# Fitting a nanobody to a cyclic nucleotide-binding domain

The surface covered by this nanobody is a patch of β-strands and connecting loops, flanked by helices that carry acidic side chains. It belongs to a cyclic nucleotide-binding domain-containing protein from a Verrucomicrobiota bacterium. All structures and binding effects described here are inferred by computation, not observed in experiments.

Target sequence: MTIPFPIRTLQVERRAAPVAHEDYDEARTVLREEPLFECLSDAQIDNLVKEARLNYFGRGERVIQEGAEGASMFVLLRGAARVWVSKNGTSIPVATLSAGDCFGEMSLLTGESRTATVQAESDCYVLEIGKPVMADVIRDSPDCLERLSELLARRKLENEGALKEAASLALNQRKEREYTATFLHRLRTFFEL

Starting nanobody: EVQLVESGGGLVQPGGSLRLSCAASGVTISKYSVGWFRQAPGKGREFVATHSSRSSSSRTNYADSVKGRFTISRDNAGNSVYLQMNSLRAEDTAVYYCLFKPLDGSPTNEDNQYWGQGTQVTVSS

Residues are numbered sequentially along each chain, without an antibody numbering scheme. The binder's CDR3 loop lies along target residues Val94 to Asp101 and reaches Glu158 on one helix. CDR2 meets Glu33 on another, while framework residues cover Gly79, Ala80 and Thr96. Every mutation is made in the binder, on the best design so far.

## The helices and the central strand

Arg54Lys/Ser106Met appears highly detrimental to predicted binding. Originally, Arg54 in CDR2 rests against target Glu33, and the backbone of Ser106 in CDR3 hydrogen-bonds to target Glu158. The variant has no reliable modelled pose, so its contacts are unknown and neither mutation can be blamed alone.

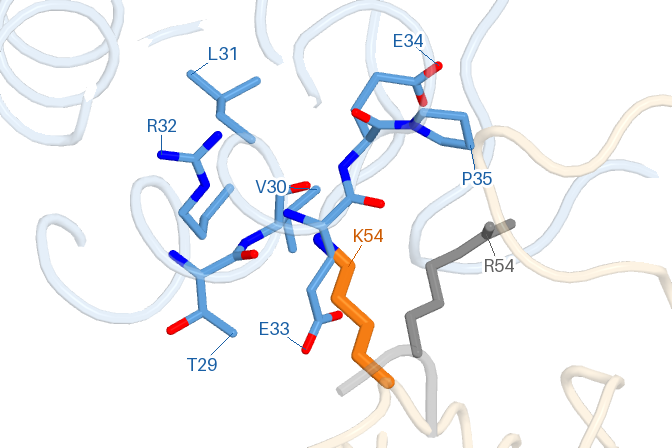
Arg54Lys near target Glu33, with the variant overlaid on the earlier pose, the old side chain in gray, the new one in orange and target residues in blue. Each close-up shows one of several predicted models, with close polar atoms joined by dashes; the text follows the consensus of the predictions, so the two can differ.

Judged against the starting design, the Ser55Gly variant's predicted hold on the target is neither firmer nor looser. Ser55 in CDR2 touches and hydrogen-bonds to target Glu33, whereas glycine makes no lasting contact. That bond seems dispensable, perhaps because water can replace it. Serine stays.

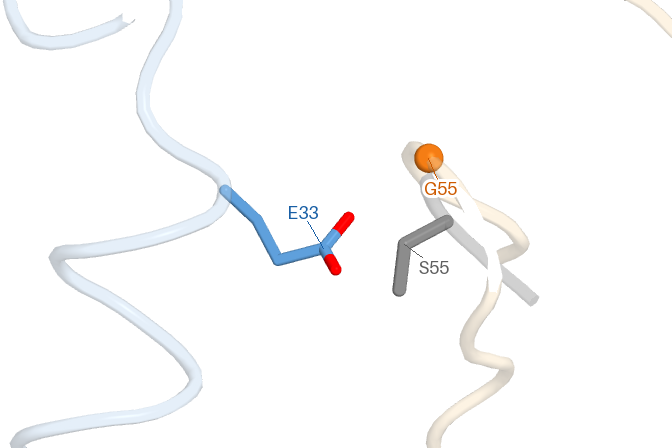
Ser55Gly beside target Glu33.

With Gln113Tyr, the modelled association seems to deteriorate. Gln113 in CDR3 lies against target Ala95 and Thr96 and hydrogen-bonds to the Thr96 backbone. Tyrosine keeps the bond and the Ala95 contact but no longer packs against Thr96. Elsewhere, binder Phe37 and Phe47 lose contact with target Ala80 and Gly79, and binder Lys101 loses its bond to target Ser98. New contacts from binder Thr50 and Asn61 do not compensate, suggesting that the bulky ring shifts how the nanobody sits.

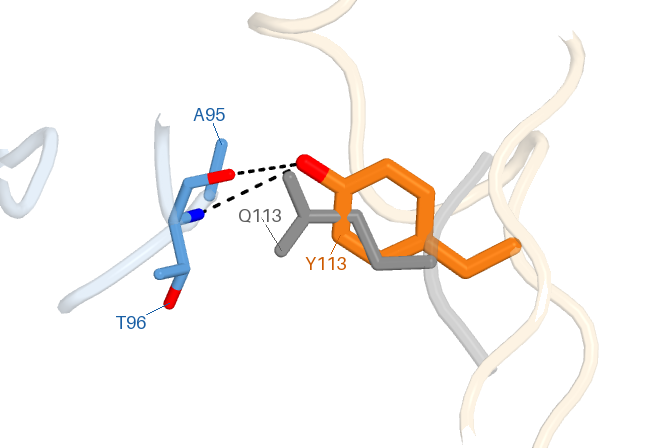
Gln113Tyr beside target Ala95 and Thr96.

With the starting design still the baseline, Thr50Tyr sharply lowers predicted affinity. Thr50 in CDR2 only grazes target Ser98 and Ala99, and tyrosine yields no dependable pose. There may be too little room for an aromatic ring against this loop.

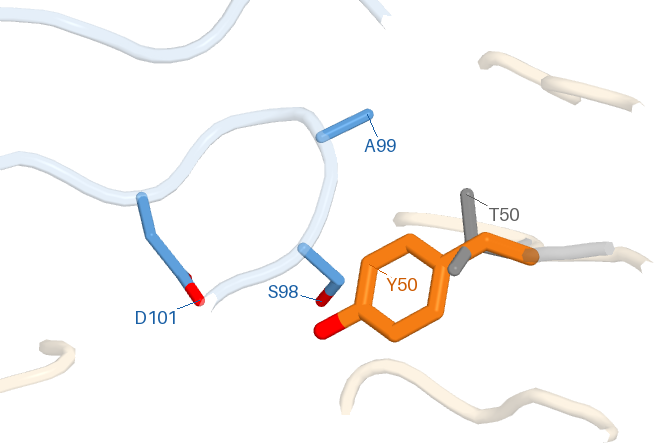
Thr50Tyr overlaid on the earlier pose, near target Ser98, Ala99 and Asp101.

## CDR3 and its neighbours, from Glu158 to Val94

Calculations indicate that Gly105Ser favors complex formation. Both glycine and serine at this CDR3 position merely brush target Glu158, so the contacts do not explain the gain. The variant becomes the best design so far.

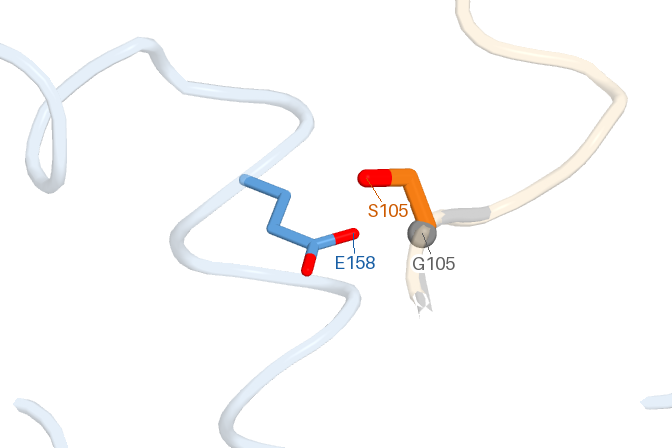
Gly105Ser near target Glu158.

Ser33Thr/Glu110Pro appears beneficial to predicted binding, and both mutations are carried forward. Position 33, in CDR1, skims target Ser98 before and after. In CDR3, Glu110 packs against target Val94 and shares a backbone hydrogen bond with it. Proline, which has no backbone NH, keeps only the packing. Binder Arg59 also gains a salt bridge to target Glu33. Proline may usefully stiffen the loop, but the two mutations' contributions cannot be separated.

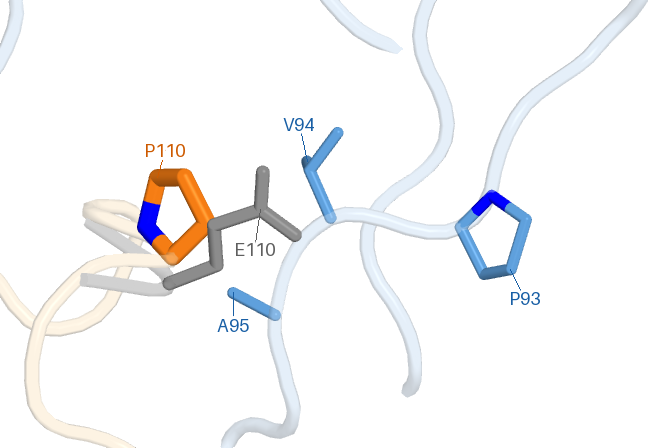
Glu110Pro beside target Pro93, Val94 and Ala95.

Compared with this new best design, the Pro110Ile variant's computed grip is far looser. Isoleucine still packs against target Val94 and even restores the backbone bond, while binder Asn61 loses its bond to the target Gly79 backbone. Loop shape may therefore matter more here than a hydrogen bond or a hydrophobic side chain.

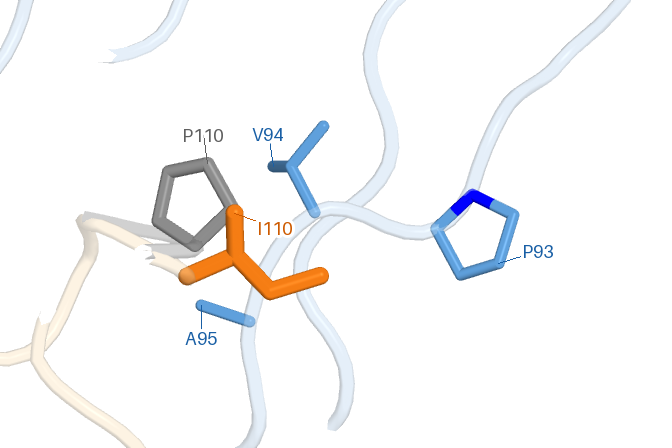
Pro110Ile beside target Pro93, Val94 and Ala95.

With Lys101Phe, the predicted association deteriorates severely, and no credible pose emerges. Lys101 in CDR3 packs against target Thr96, hydrogen-bonds to Ser98 and forms a salt bridge with Asp101. A phenylalanine side chain can make neither polar interaction, and would probably cover the target's carboxylate without balancing its charge.

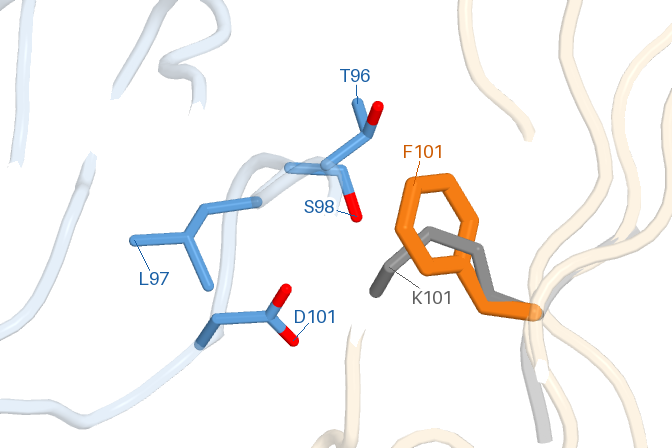
Lys101Phe overlaid on the earlier pose, near target Thr96, Ser98 and Asp101.

Relative to the best design so far, Asn109Asp/Pro110Val greatly lowers expected affinity. Asn109 in CDR3 lightly touches target Val94, Ala95, Glu158 and Asn159, and Pro110 rests on Val94. The variant cannot be placed with confidence. Aspartate may be repelled by Glu158, and valine is β-branched like the isoleucine tried earlier, so either could be responsible.

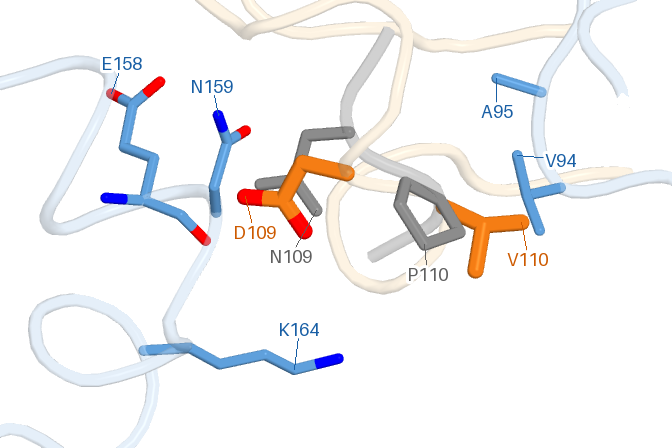
Asn109Asp/Pro110Val near target Val94, Ala95, Glu158 and Asn159.

## Around Ala99, Glu33 and Glu158

Calculations indicate that Thr33Asn/Ser52Leu is roughly neutral toward complex formation. Binder position 33 trades a faint contact with target Ser98 for one with Asp101. In CDR2, Ser52 hardly reaches target Ala99, whereas leucine packs against Ala99 and Gly100. Binder Arg59 and Thr108 gain packing too, but Phe47 and Thr50 lose theirs with target Ser122 and Ser98. The gains and losses may cancel, and neither mutation is kept.

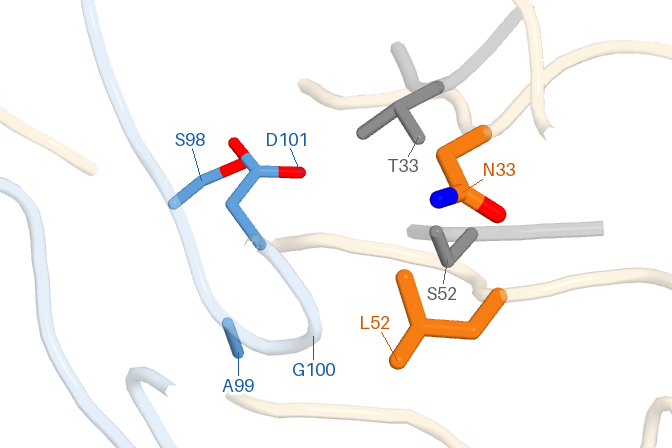
Thr33Asn/Ser52Leu near target Ser98, Ala99, Gly100 and Asp101.

Ser105Phe/Asn112Tyr appears very damaging to predicted binding. In the best design so far, these CDR3 residues make only glancing contacts, Ser105 with target Glu158 and Asn112 with target Lys164. With both aromatic rings present, no trustworthy pose is found. One or both may crowd this polar edge or distort the loop.

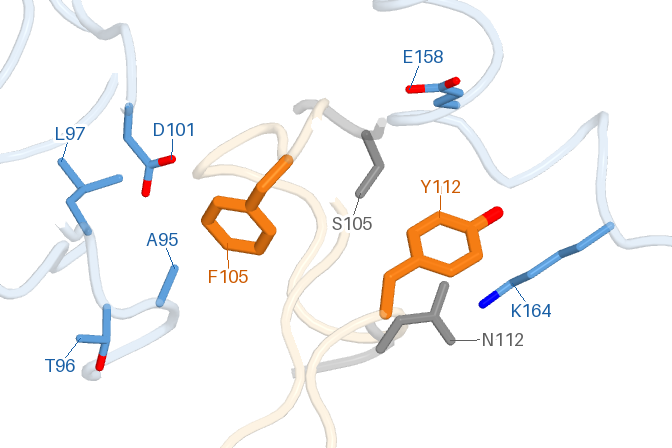
Ser105Phe/Asn112Tyr near target Asp101, Glu158 and Lys164.

Judged against the best design so far, the Arg54Lys/Ser105Gly variant's modelled hold is firmer. Arg54 has no persistent target contact by this stage, whereas lysine lies against target Glu33 and hydrogen-bonds to the Gly100 backbone, both suitable partners for a positive side chain. Position 105 still just brushes target Glu158, and binder Thr50 loses its packing on Ser98. Both mutations are kept. Lysine's tolerance here casts suspicion on Ser106Met in the first variant, although the background differs.

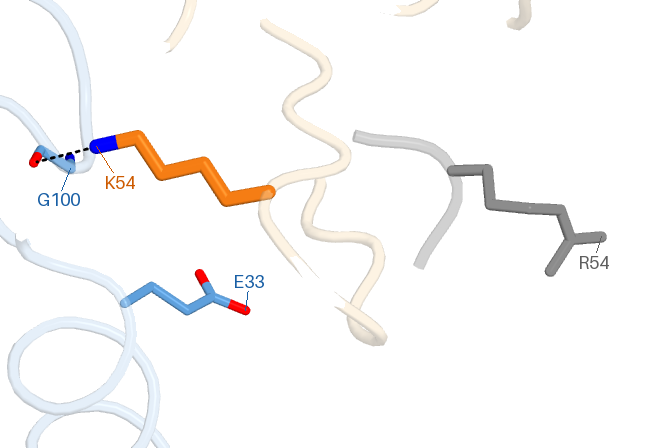
Arg54Lys near target Glu33 and Gly100, with the previous binder overlaid on the new pose.

With Gly105Ser made on this new background, the predicted association seems to weaken, so glycine stays. The marginal contact with target Glu158 is unchanged and again explains nothing. The same mutation helped the starting design, so its effect evidently depends on the rest of the binder.

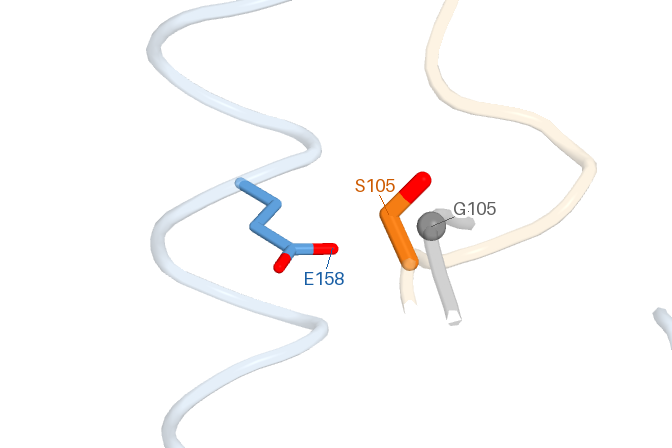
Gly105Ser near target Glu158.

With the best design so far as the baseline, Lys54Arg/Ser57Pro leaves computed affinity about level, and is not adopted. Arginine keeps the packing against target Glu33 but lacks lysine's bond to Gly100. Also in CDR2, proline gives up Ser57's hydrogen bond to Glu33 and makes no stable contact. Neither bond seems essential, unless the mutations compensate in some unseen way.

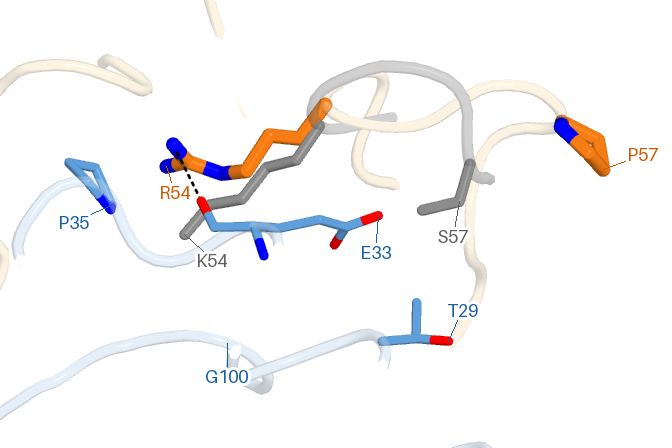
Lys54Arg/Ser57Pro near target Thr29, Glu33, Pro35 and Gly100.

Calculations indicate that Ser55Val/Gly105Pro strongly disfavors complex formation. Valine loses Ser55's contact with target Glu33, while Pro105 packs against target Asp101 instead of grazing Glu158. Binder Lys101 gains packing on target Ser98 but loses its bond to the Thr96 backbone. Binder Ser106 loses its bond to Glu158, and Pro107 leaves target Leu97. These CDR3 losses suggest that proline reshapes the loop, though valine may contribute.

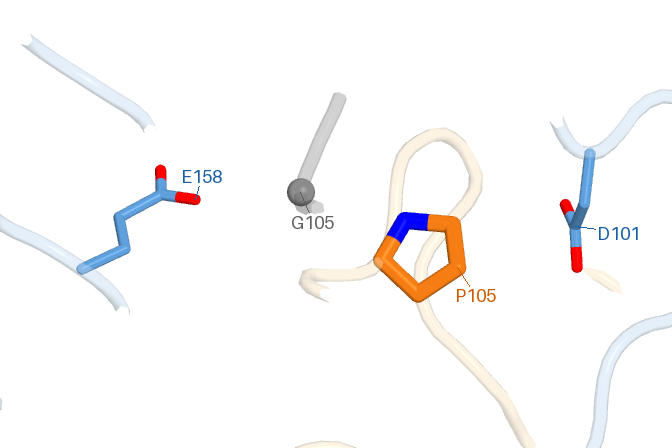
Gly105Pro near target Asp101 and Glu158.

## What this target wants from a binder

The best design overall carries Ser33Thr/Arg54Lys/Glu110Pro, with position 105 back at glycine. It has a confidently modelled interface and is predicted to bind far better than the starting nanobody.

Final nanobody: EVQLVESGGGLVQPGGSLRLSCAASGVTISKYTVGWFRQAPGKGREFVATHSSKSSSSRTNYADSVKGRFTISRDNAGNSVYLQMNSLRAEDTAVYYCLFKPLDGSPTNPDNQYWGQGTQVTVSS

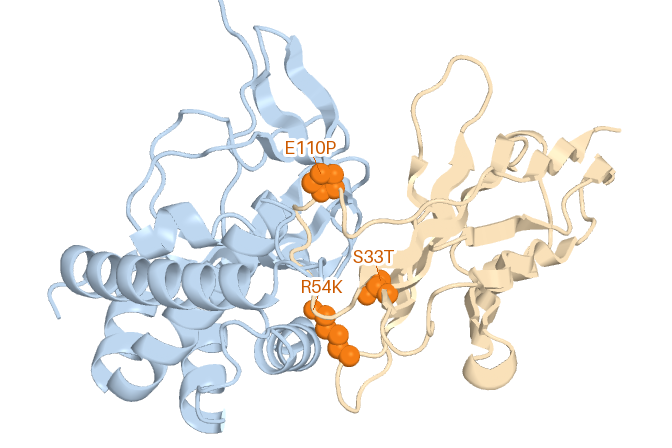
The whole final complex, with the target in pale blue, the binder in pale orange and side chains that differ from the start as orange spheres.

The predictions favor a CDR3 that follows the target's central strand. Binder Lys101 supplies a positive, hydrogen-bonding side chain for target Thr96, Ser98 and Asp101. Gln113 fits against Ala95 and Thr96, Pro107 against Leu97, and Pro110 against Val94. Toward target Glu158, the binder offers polar contacts from Ser106, Asn109 and Asn112, with a small residue at 105, preferably glycine in the final background.

Framework Phe37 and Phe47 provide aromatic packing around target Ala80, and binder Arg45 pairs with target Glu121, though none of these was mutated. CDR2 looks more forgiving near target Glu33, where either lysine or arginine fits at 54 and individual hydrogen bonds seem expendable.

The predictions argue against the aromatic rings tried at binder positions 50, 101 and 113, and against isoleucine at 110. Met106, Asp109, Val110, Val55, Pro105, Phe105 and Tyr112 deserve caution, although each was tried only as part of a pair.